Q: How does a small protein grip a helical surface that has glutamates along one stretch and little more than proline, glycine and alanine along another? That is the problem at this site on a HAD family hydrolase from Bacillales.

The target sequence is: MTLKLAFEAVKKFHETFEHPVGASPQRLSPGRKAARLAWMQEELNEFEEAATLEDEVDAMIDELYFVLGTLVEMGVEPGPIFDIVQHANMSKVWPDGKVHKNEMGKTIKPPAWEDPFDKIRTEIHRQKNKES

The starting minibinder is: GLEEERGRLKRKLALLFKQKRKLIRLYVRFYNIRVLQLNGGTAASGLVVSDQDLEDIADTIIWVINKIIRTQERLAEVEAMIAAQ

Co-folded model of the target and the binder:
């Protein structure tokens, strides 16, 4: 299951049960944001209280489902954005093939590190223009 | 066992009441912003609140209350089973 296919499955669920589906990338309204936050926090609470591996996994899968559902409501396709973020995260590896850390344990970025922000912004705008 | 389930239910209930308090505080904050807007003002944060936003939060509070009720019912069952041992 790719991230695209998982997103489309959750989108199908929203369509089937008449849950919100965003037509193009947009922020959630304050009320929808509050509702989505409460649902996602409840799953985090379930994870915290889980007593077995199975219950921890169930809570994490349900949390993932709510995260994808939130992106469905926002009208944002996650695949291309995840790829941008993943590339940026992996660009923190130095030319010697290692991750370097400062005295506080924080990862030090190599000169080749790519800040994903502008690429994310461009991709969101691409999705907005494609929908229109 | 039952004693472990009772402990988990009590912690779950505490977390649900915490969620309920947070949502009620949010509702009051949004309500105050809505009143300010209806009187021609704007929140310092720039947040704009609609009547639908208030309804969404109220529905979410009801959702939490329903989870509290179900959790309380299960806790009562578990306590009764423990007492019957």
């Amino acid at each position: 299951m790719t991230l695209k296919l998982a997103f489309e499955a959750v989108k199908k669920f929203h369509e089937t049960f008449e849950h919100p589906v965003g037509a193009s990338p947009q922020r959630l309204s304050p009320g929808r944001k509050a509702a989505r936050l409460a649902w996602m926090q409840e799953e985090l609470n379930e994870f915290e209280e889980a007593a077995t591996l199975e219950d921890e996994v169930d809570a994490m899968i349900d949390e993932l489902y709510f995260v994808l559902g939130t992106l469905v409501e926002m009208g944002v396709e996650p695949g291309p954005i995840f790829d941008i973020v993943q590339h940026a995260n992996m660009s923190k590896v130095w030319p010697d093939g290692k991750v370097h850390k400062n005295e506080m344990g924080k990862t030090i970025k190599p000169p080749a590190w790519e800040d994903p922000f502008d690429k994310i912004r461009t991709e969101i705008h691409r999705q907005k223009n494609k929908e229109s | 066992g039952l004693e472990e389930e009772r402990g988990r239910l009590k912690r779950k209930l505490a977390l649900l009441f915490k969620q309920k308090r947070k949502l009620i505080r949010l509702y009051v904050r949004f309500y105050n912003i809505r009143v300010l807007q209806l009187n021609g003002g704007t929140a310092a944060s720039g947040l704009v609140v609609s009547d639908q936003d208030l309804e969404d939060i109220a529905d979410t509070i009801i959702w939490v209350i329903n989870k509290i009720i179900r959790t309380q019912e299960r806790l009562a069952e578990v306590e009764a089973m423990i007492a019957a041992q």

A: It has to suit both charged groups and a shallow nonpolar surface. Every verdict on binding here comes from a prediction, and the structures too are computed rather than measured. Each candidate is compared with the working design, the best so far, and substitutions are always in the binder.

Q: Binder L16, in helix 1, has no steady contact with the target. What's the predicted binding outcome of L16K?

A: A large improvement, so it joins the working design. K16 lies against target E42 and forms salt bridges with E42 and E46. Binder K12 also gains contact with target E49, while binder K67 loses its bridge to E42. The lysine probably helps by putting positive charge beside the glutamates.

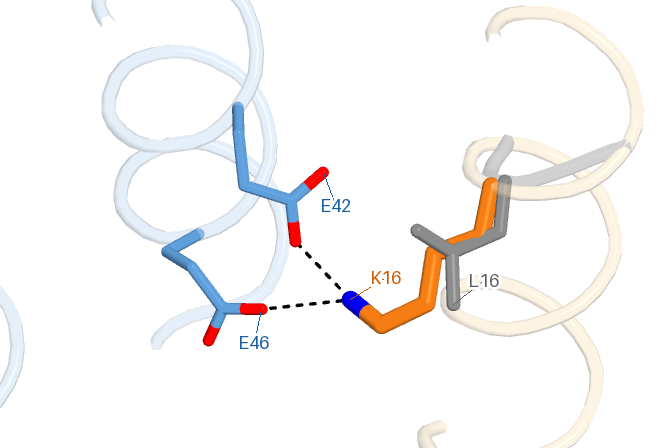
L16K beside target E42 and E46, with the old side chain gray, the new one orange and target residues blue. Each close-up shows one of several predicted models, with close polar atoms joined by dashes; some don't hold up in repeat predictions, and the text doesn't count them.

Q: K16 bridges to target E42 and E46, and binder K67 rests against E42. After K16I/K67R, is the binder expected to attach better?

A: No, far less well. No reliable bound arrangement emerges. Removing the charge at position 16 is a plausible cause, though K67R may contribute.

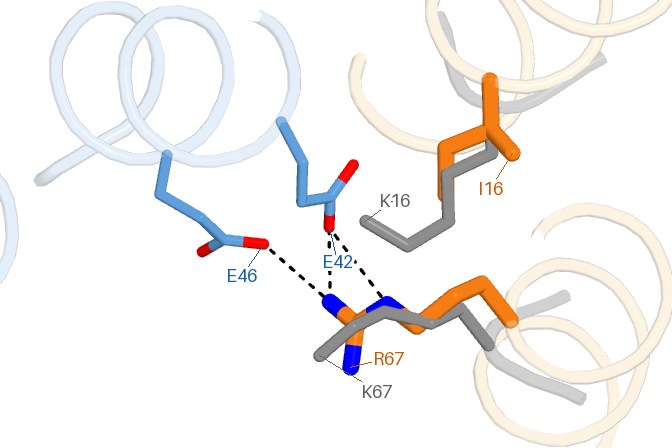
K16I/K67R with target E42 and E46.

Q: Binder D53, in helix 2, touches target P30 and G31 and hydrogen bonds to S29 and the G31 backbone. Is D53L a predicted upgrade or downgrade?

A: A large downgrade, and the binder can no longer be placed with confidence. A leucine side chain cannot hydrogen bond, so the substitution probably removes a polar anchor at the start of the target helix.

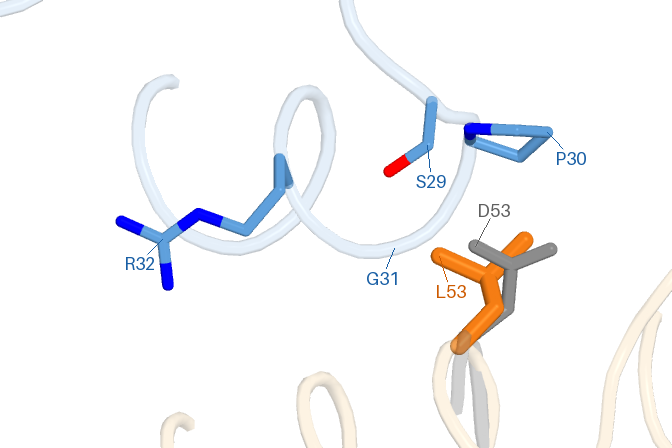
D53L laid onto the earlier design's pose, with target S29, P30, G31 and R32.

Q: In helix 1, L23 contacts target A38 and F30 contacts target P30. Any predicted binding penalty from L23M/F30W?

A: Yes, a heavy one. M23 only grazes target A34 and A38, while W30 still meets P30. Looser packing at 23 or an oversized ring at 30 could be responsible; the pair doesn't separate them.

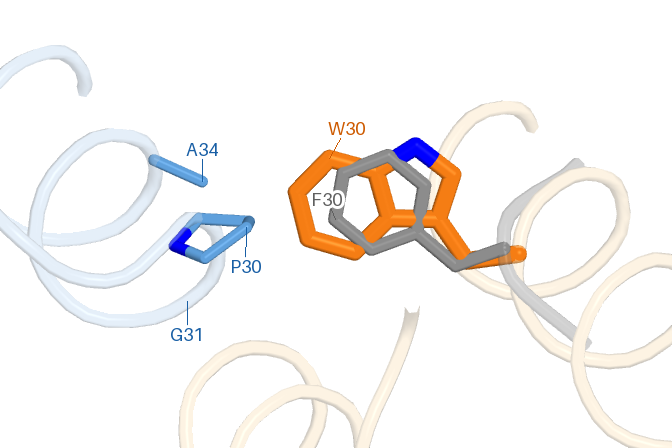
F30W with target P30, G31 and A34.

Q: Binder L15 sits against target N45, and binder I57 brushes target G31 and A34. Is the computed effect of L15K/I57V on affinity enhancing, neutral or detrimental?

A: Detrimental. Yet K15 keeps the N45 contact and adds salt bridges to target E48 and E49, and V57 brushes the same residues as before. Binder L23 does lose its packing against target A38. The contacts don't clearly explain the result, though exposed salt bridges may repay little of the cost of shedding water.

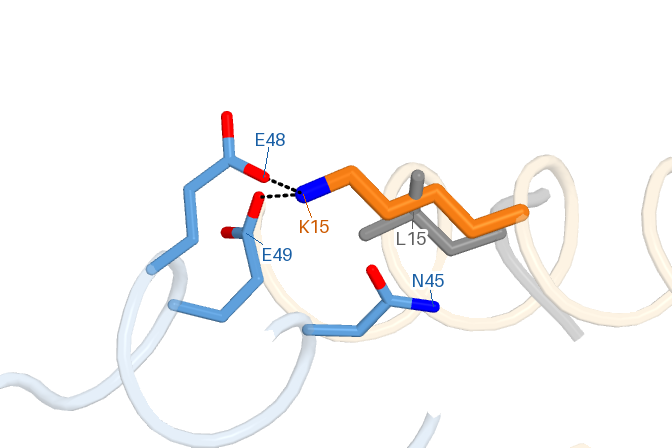
L15K with target N45, E48 and E49.

Q: Binder Q19 touches target A38 and Q41 and hydrogen bonds to the A38 backbone. Say Q19K goes in: gain, loss or no real change in predicted binding?

A: A large loss, leaving no dependable model of the complex. A charged group may be hard to accommodate against the small, nonpolar A38.

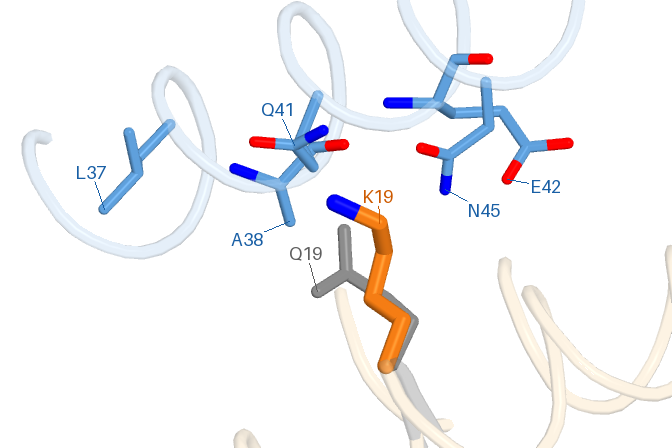
Q19K laid onto the earlier design's pose, with target A38, Q41 and E42.

Q: Binder R11 lies along target E49 in a salt bridge, and binder L26 just reaches target A34. What's the modelled outcome of R11N/L26V?

A: A large reduction in binding. N11 still touches E49 but forms no salt bridge, and V26 remains marginal at A34. The lost charge is the likelier cause, although it isn't isolated.

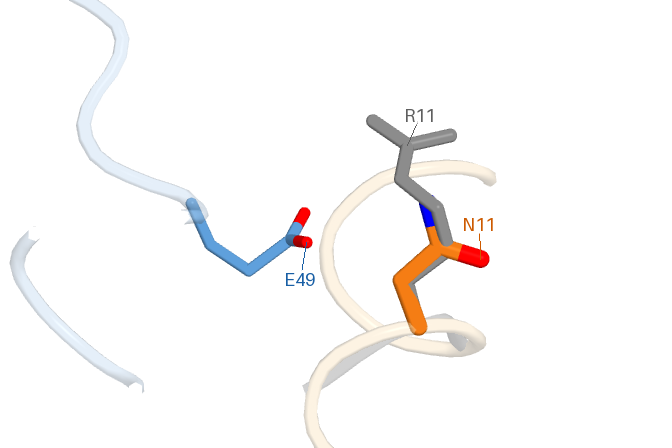
R11N with target E49.

Q: K16R/I57V changes the lysine that lies on target E42 and bridges to E42 and E46, plus the isoleucine skimming target G31 and A34. Is the binder predicted to attach better?

A: No, less well. R16 keeps the bridges but loses the packing against E42, and binder K12 loses contact with target E49. V57 skims the same spot. Lysine may fit position 16 better than arginine, but the valine cannot be ruled out.

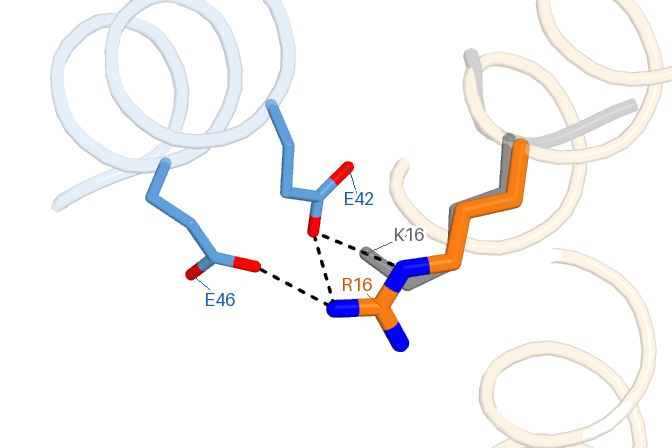
K16R with target E42 and E46.

Q: Binder R11 pairs with target E49, and binder F30 covers target P30. For predicted binding, is R11I/F30Y an upgrade or a downgrade?

A: A steep downgrade. I11 hardly reaches E49, Y30 stays on P30, and binder I57 gains contact with target A34. Suspicion again falls on the missing salt bridge, though the tyrosine's hydroxyl may also cost something.

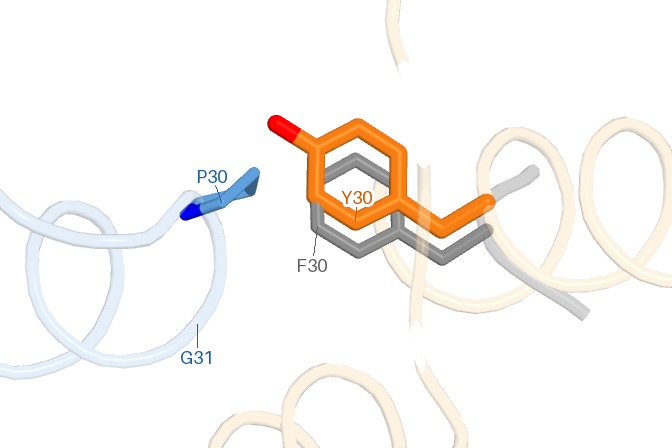
F30Y with target P30 and G31.

Q: Binder K12 contacts target E46 and E49, with a salt bridge to E46. Any computed binding penalty from K12N?

A: Yes, a penalty. N12 hydrogen bonds to E46, but the salt bridge and the E49 contact disappear. A short neutral amide seems a poor replacement for a long cation among these acids.

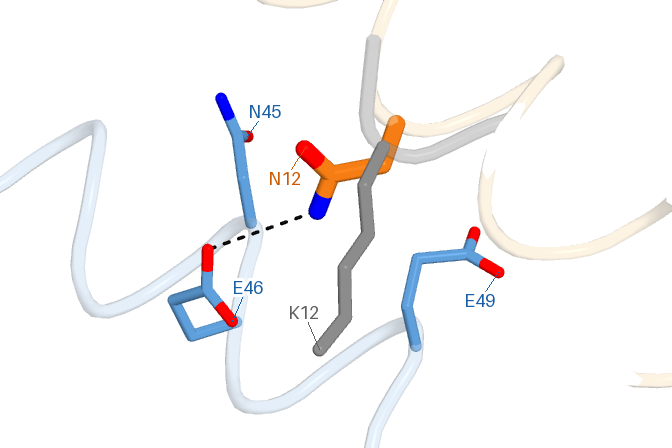
K12N with target N45, E46 and E49.

Q: Binder Q19 meets target A38 and Q41, with a hydrogen bond to the A38 backbone, while V64 in helix 2 has no steady contact. How is Q19L/V64I classified for predicted affinity?

A: Enhancing, and both substitutions join L16K in the working design. L19 packs against target A38 and E42, I64 lightly touches E42, and binder W63 gains contact with A38. Nonpolar packing around that alanine plausibly outweighs the lost hydrogen bond, but neither substitution can take sole credit.

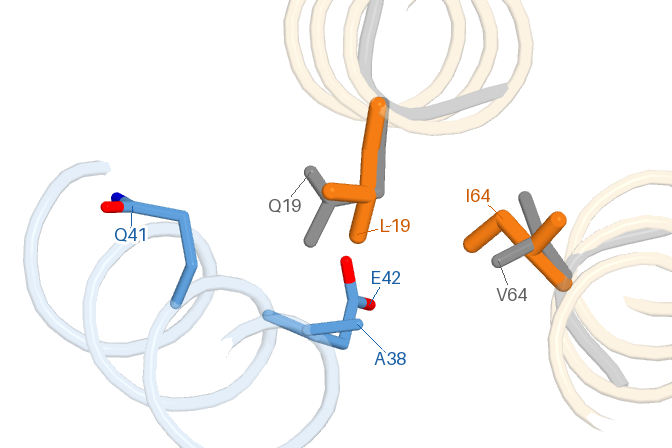
Q19L/V64I with target A38, Q41 and E42.

Q: Binder L15 rests on target N45, and binder L19 on target A38 and E42. Say the binder carries L15G/L19W: is a gain, a loss or no real change expected?

A: A large loss. G15 has no steady contact, while W19 lies across target L37, A38 and Q41. Glycine removes a side chain and tends to destabilize helices, and tryptophan may be too bulky here. Either could matter.

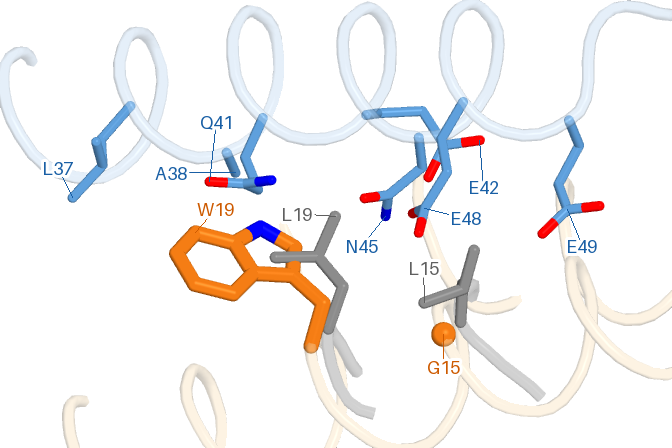
L15G/L19W with target L37, A38, Q41, E42 and N45.

Q: Binder K12 still bridges to target E46 and touches E46 and E49. What's the predicted binding outcome of K12R?

A: No meaningful shift, so the working design keeps lysine. R12 preserves the E46 bridge and the E49 contact. Together with K12N, this suggests that the position needs a long, positive side chain and accepts either.

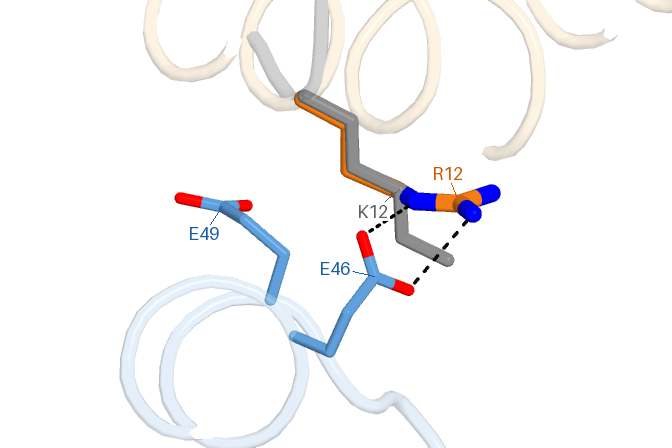
K12R with target E46 and E49.

Q: Binder L23 touches target A38, and binder W63 spans target A38, W39 and E42. After L23P/W63F, does the modelled binder attach better?

A: No, much less well, and its placement becomes uncertain. Proline probably disrupts helix 1, and phenylalanine offers less surface than tryptophan. Their shares of the damage are unknown.

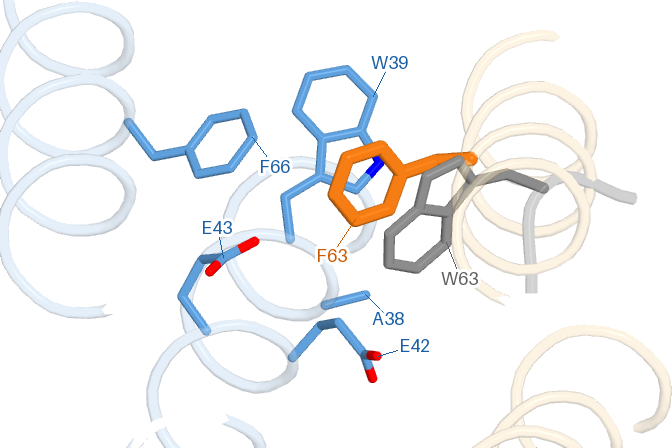
W63F with target A38, W39 and E42.

Q: K16N replaces only the lysine that packs against target E42 and bridges to E42 and E46. Is its predicted effect on affinity enhancing, neutral or detrimental?

A: Detrimental. N16 makes only glancing contact with target E42 and N45, and binder K12 loses target E49. Binder K67 regains its bridge to E42, apparently too little to replace the charge and reach of K16.

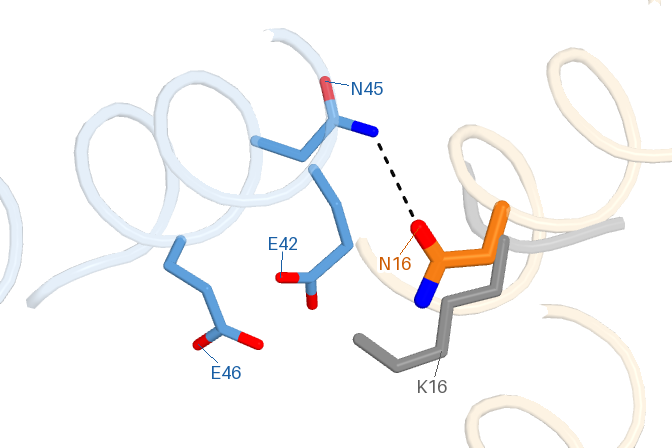
K16N with target E42, N45 and E46.

Q: Binder K12 engages target E46 and E49, and T60 in helix 2 sits on target A35. With K12L/T60S, is there a gain, a loss or no real change in computed binding?

A: A large loss, with no trustworthy bound structure. Leucine cannot form the E46 salt bridge, and serine lacks the methyl group that may help threonine fit against A35. Both could contribute.

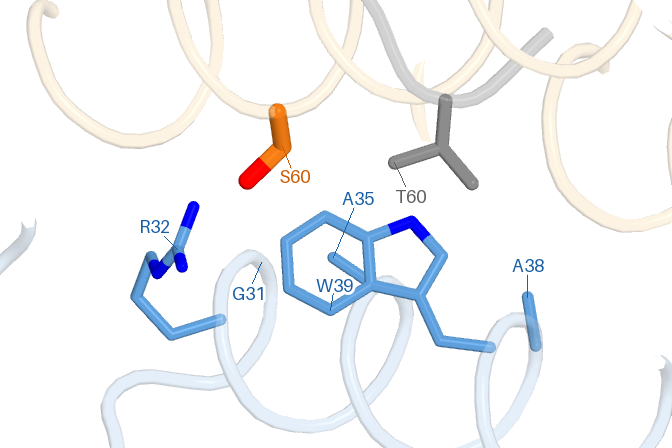
T60S laid onto the earlier design's pose, with target G31, R32, A35, A38 and W39.

Q: V28, in helix 1, has no steady target contact, and binder I57 now rests against target A34. What's the predicted binding outcome of V28D/I57V?

A: An improvement, and both enter the working design. D28 has no steady contact either, and V57 only grazes target G31 and A34, so the contacts don't explain the gain. I57V also appears in losing candidates and never alone, which leaves its own effect unknown.

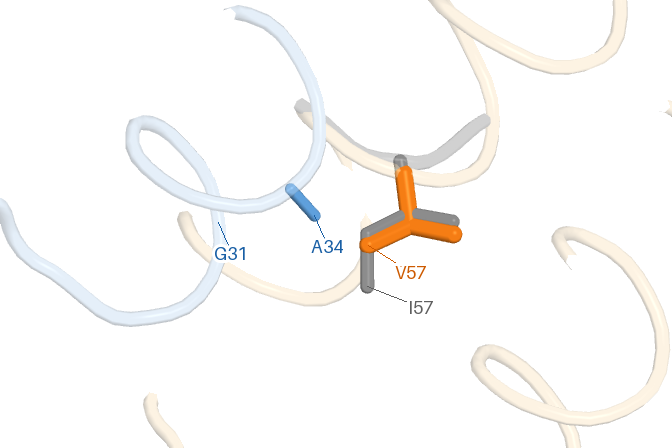
I57V with target G31 and A34.

Q: Which design ranks best overall?

A: The one carrying L16K/Q19L/V28D/I57V/V64I. Its predicted binding is far better than the start's, and its interface is modelled with confidence.

Its sequence is: GLEEERGRLKRKLALKFKLKRKLIRLYDRFYNIRVLQLNGGTAASGLVVSDQDLEDVADTIIWIINKIIRTQERLAEVEAMIAAQ

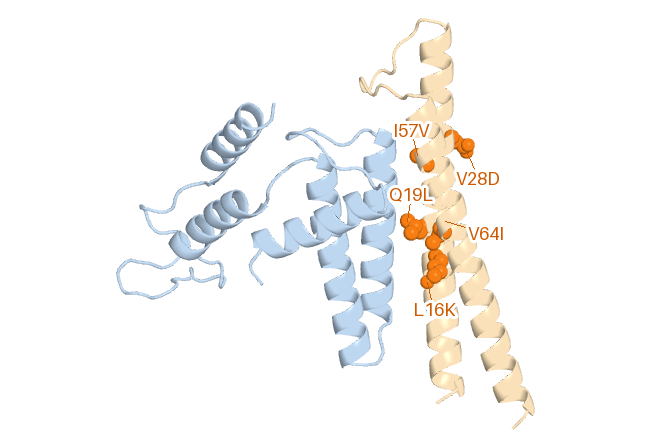
The whole final complex, with the target pale blue, the binder pale orange and the side chains that differ from the start as orange spheres.

Q: So what does this target want from a binder?

A: The predictions favor long, positive side chains on helix 1 facing the glutamates: R11 for target E49, lysine or arginine at 12 for target E46, and lysine at 16 for target E42 and E46. Single substitutions support positions 12 and 16, whereas the case for R11 rests on pairs. Placement matters, since lysine fares badly at 19 and the candidate with lysine at 15 also falls back.

Around the target's small residues, the predictions favor closely fitting, largely nonpolar side chains. Binder L19, L23 and W63 surround target A38, binder T60 meets target A35, and binder F30 and loop residue L47 cover target P30. Toward the acidic end, binder L15 rests on target N45. At the other end, binder D53 supplies hydrogen bonds to target S29 and the G31 backbone.

The predictions argue against making that aspartate nonpolar or removing the charges at 12 and 16. On the weaker evidence of paired substitutions, they also discourage glycine or proline within the contact face of helix 1, larger rings at 19 or 30, and a smaller ring at 63.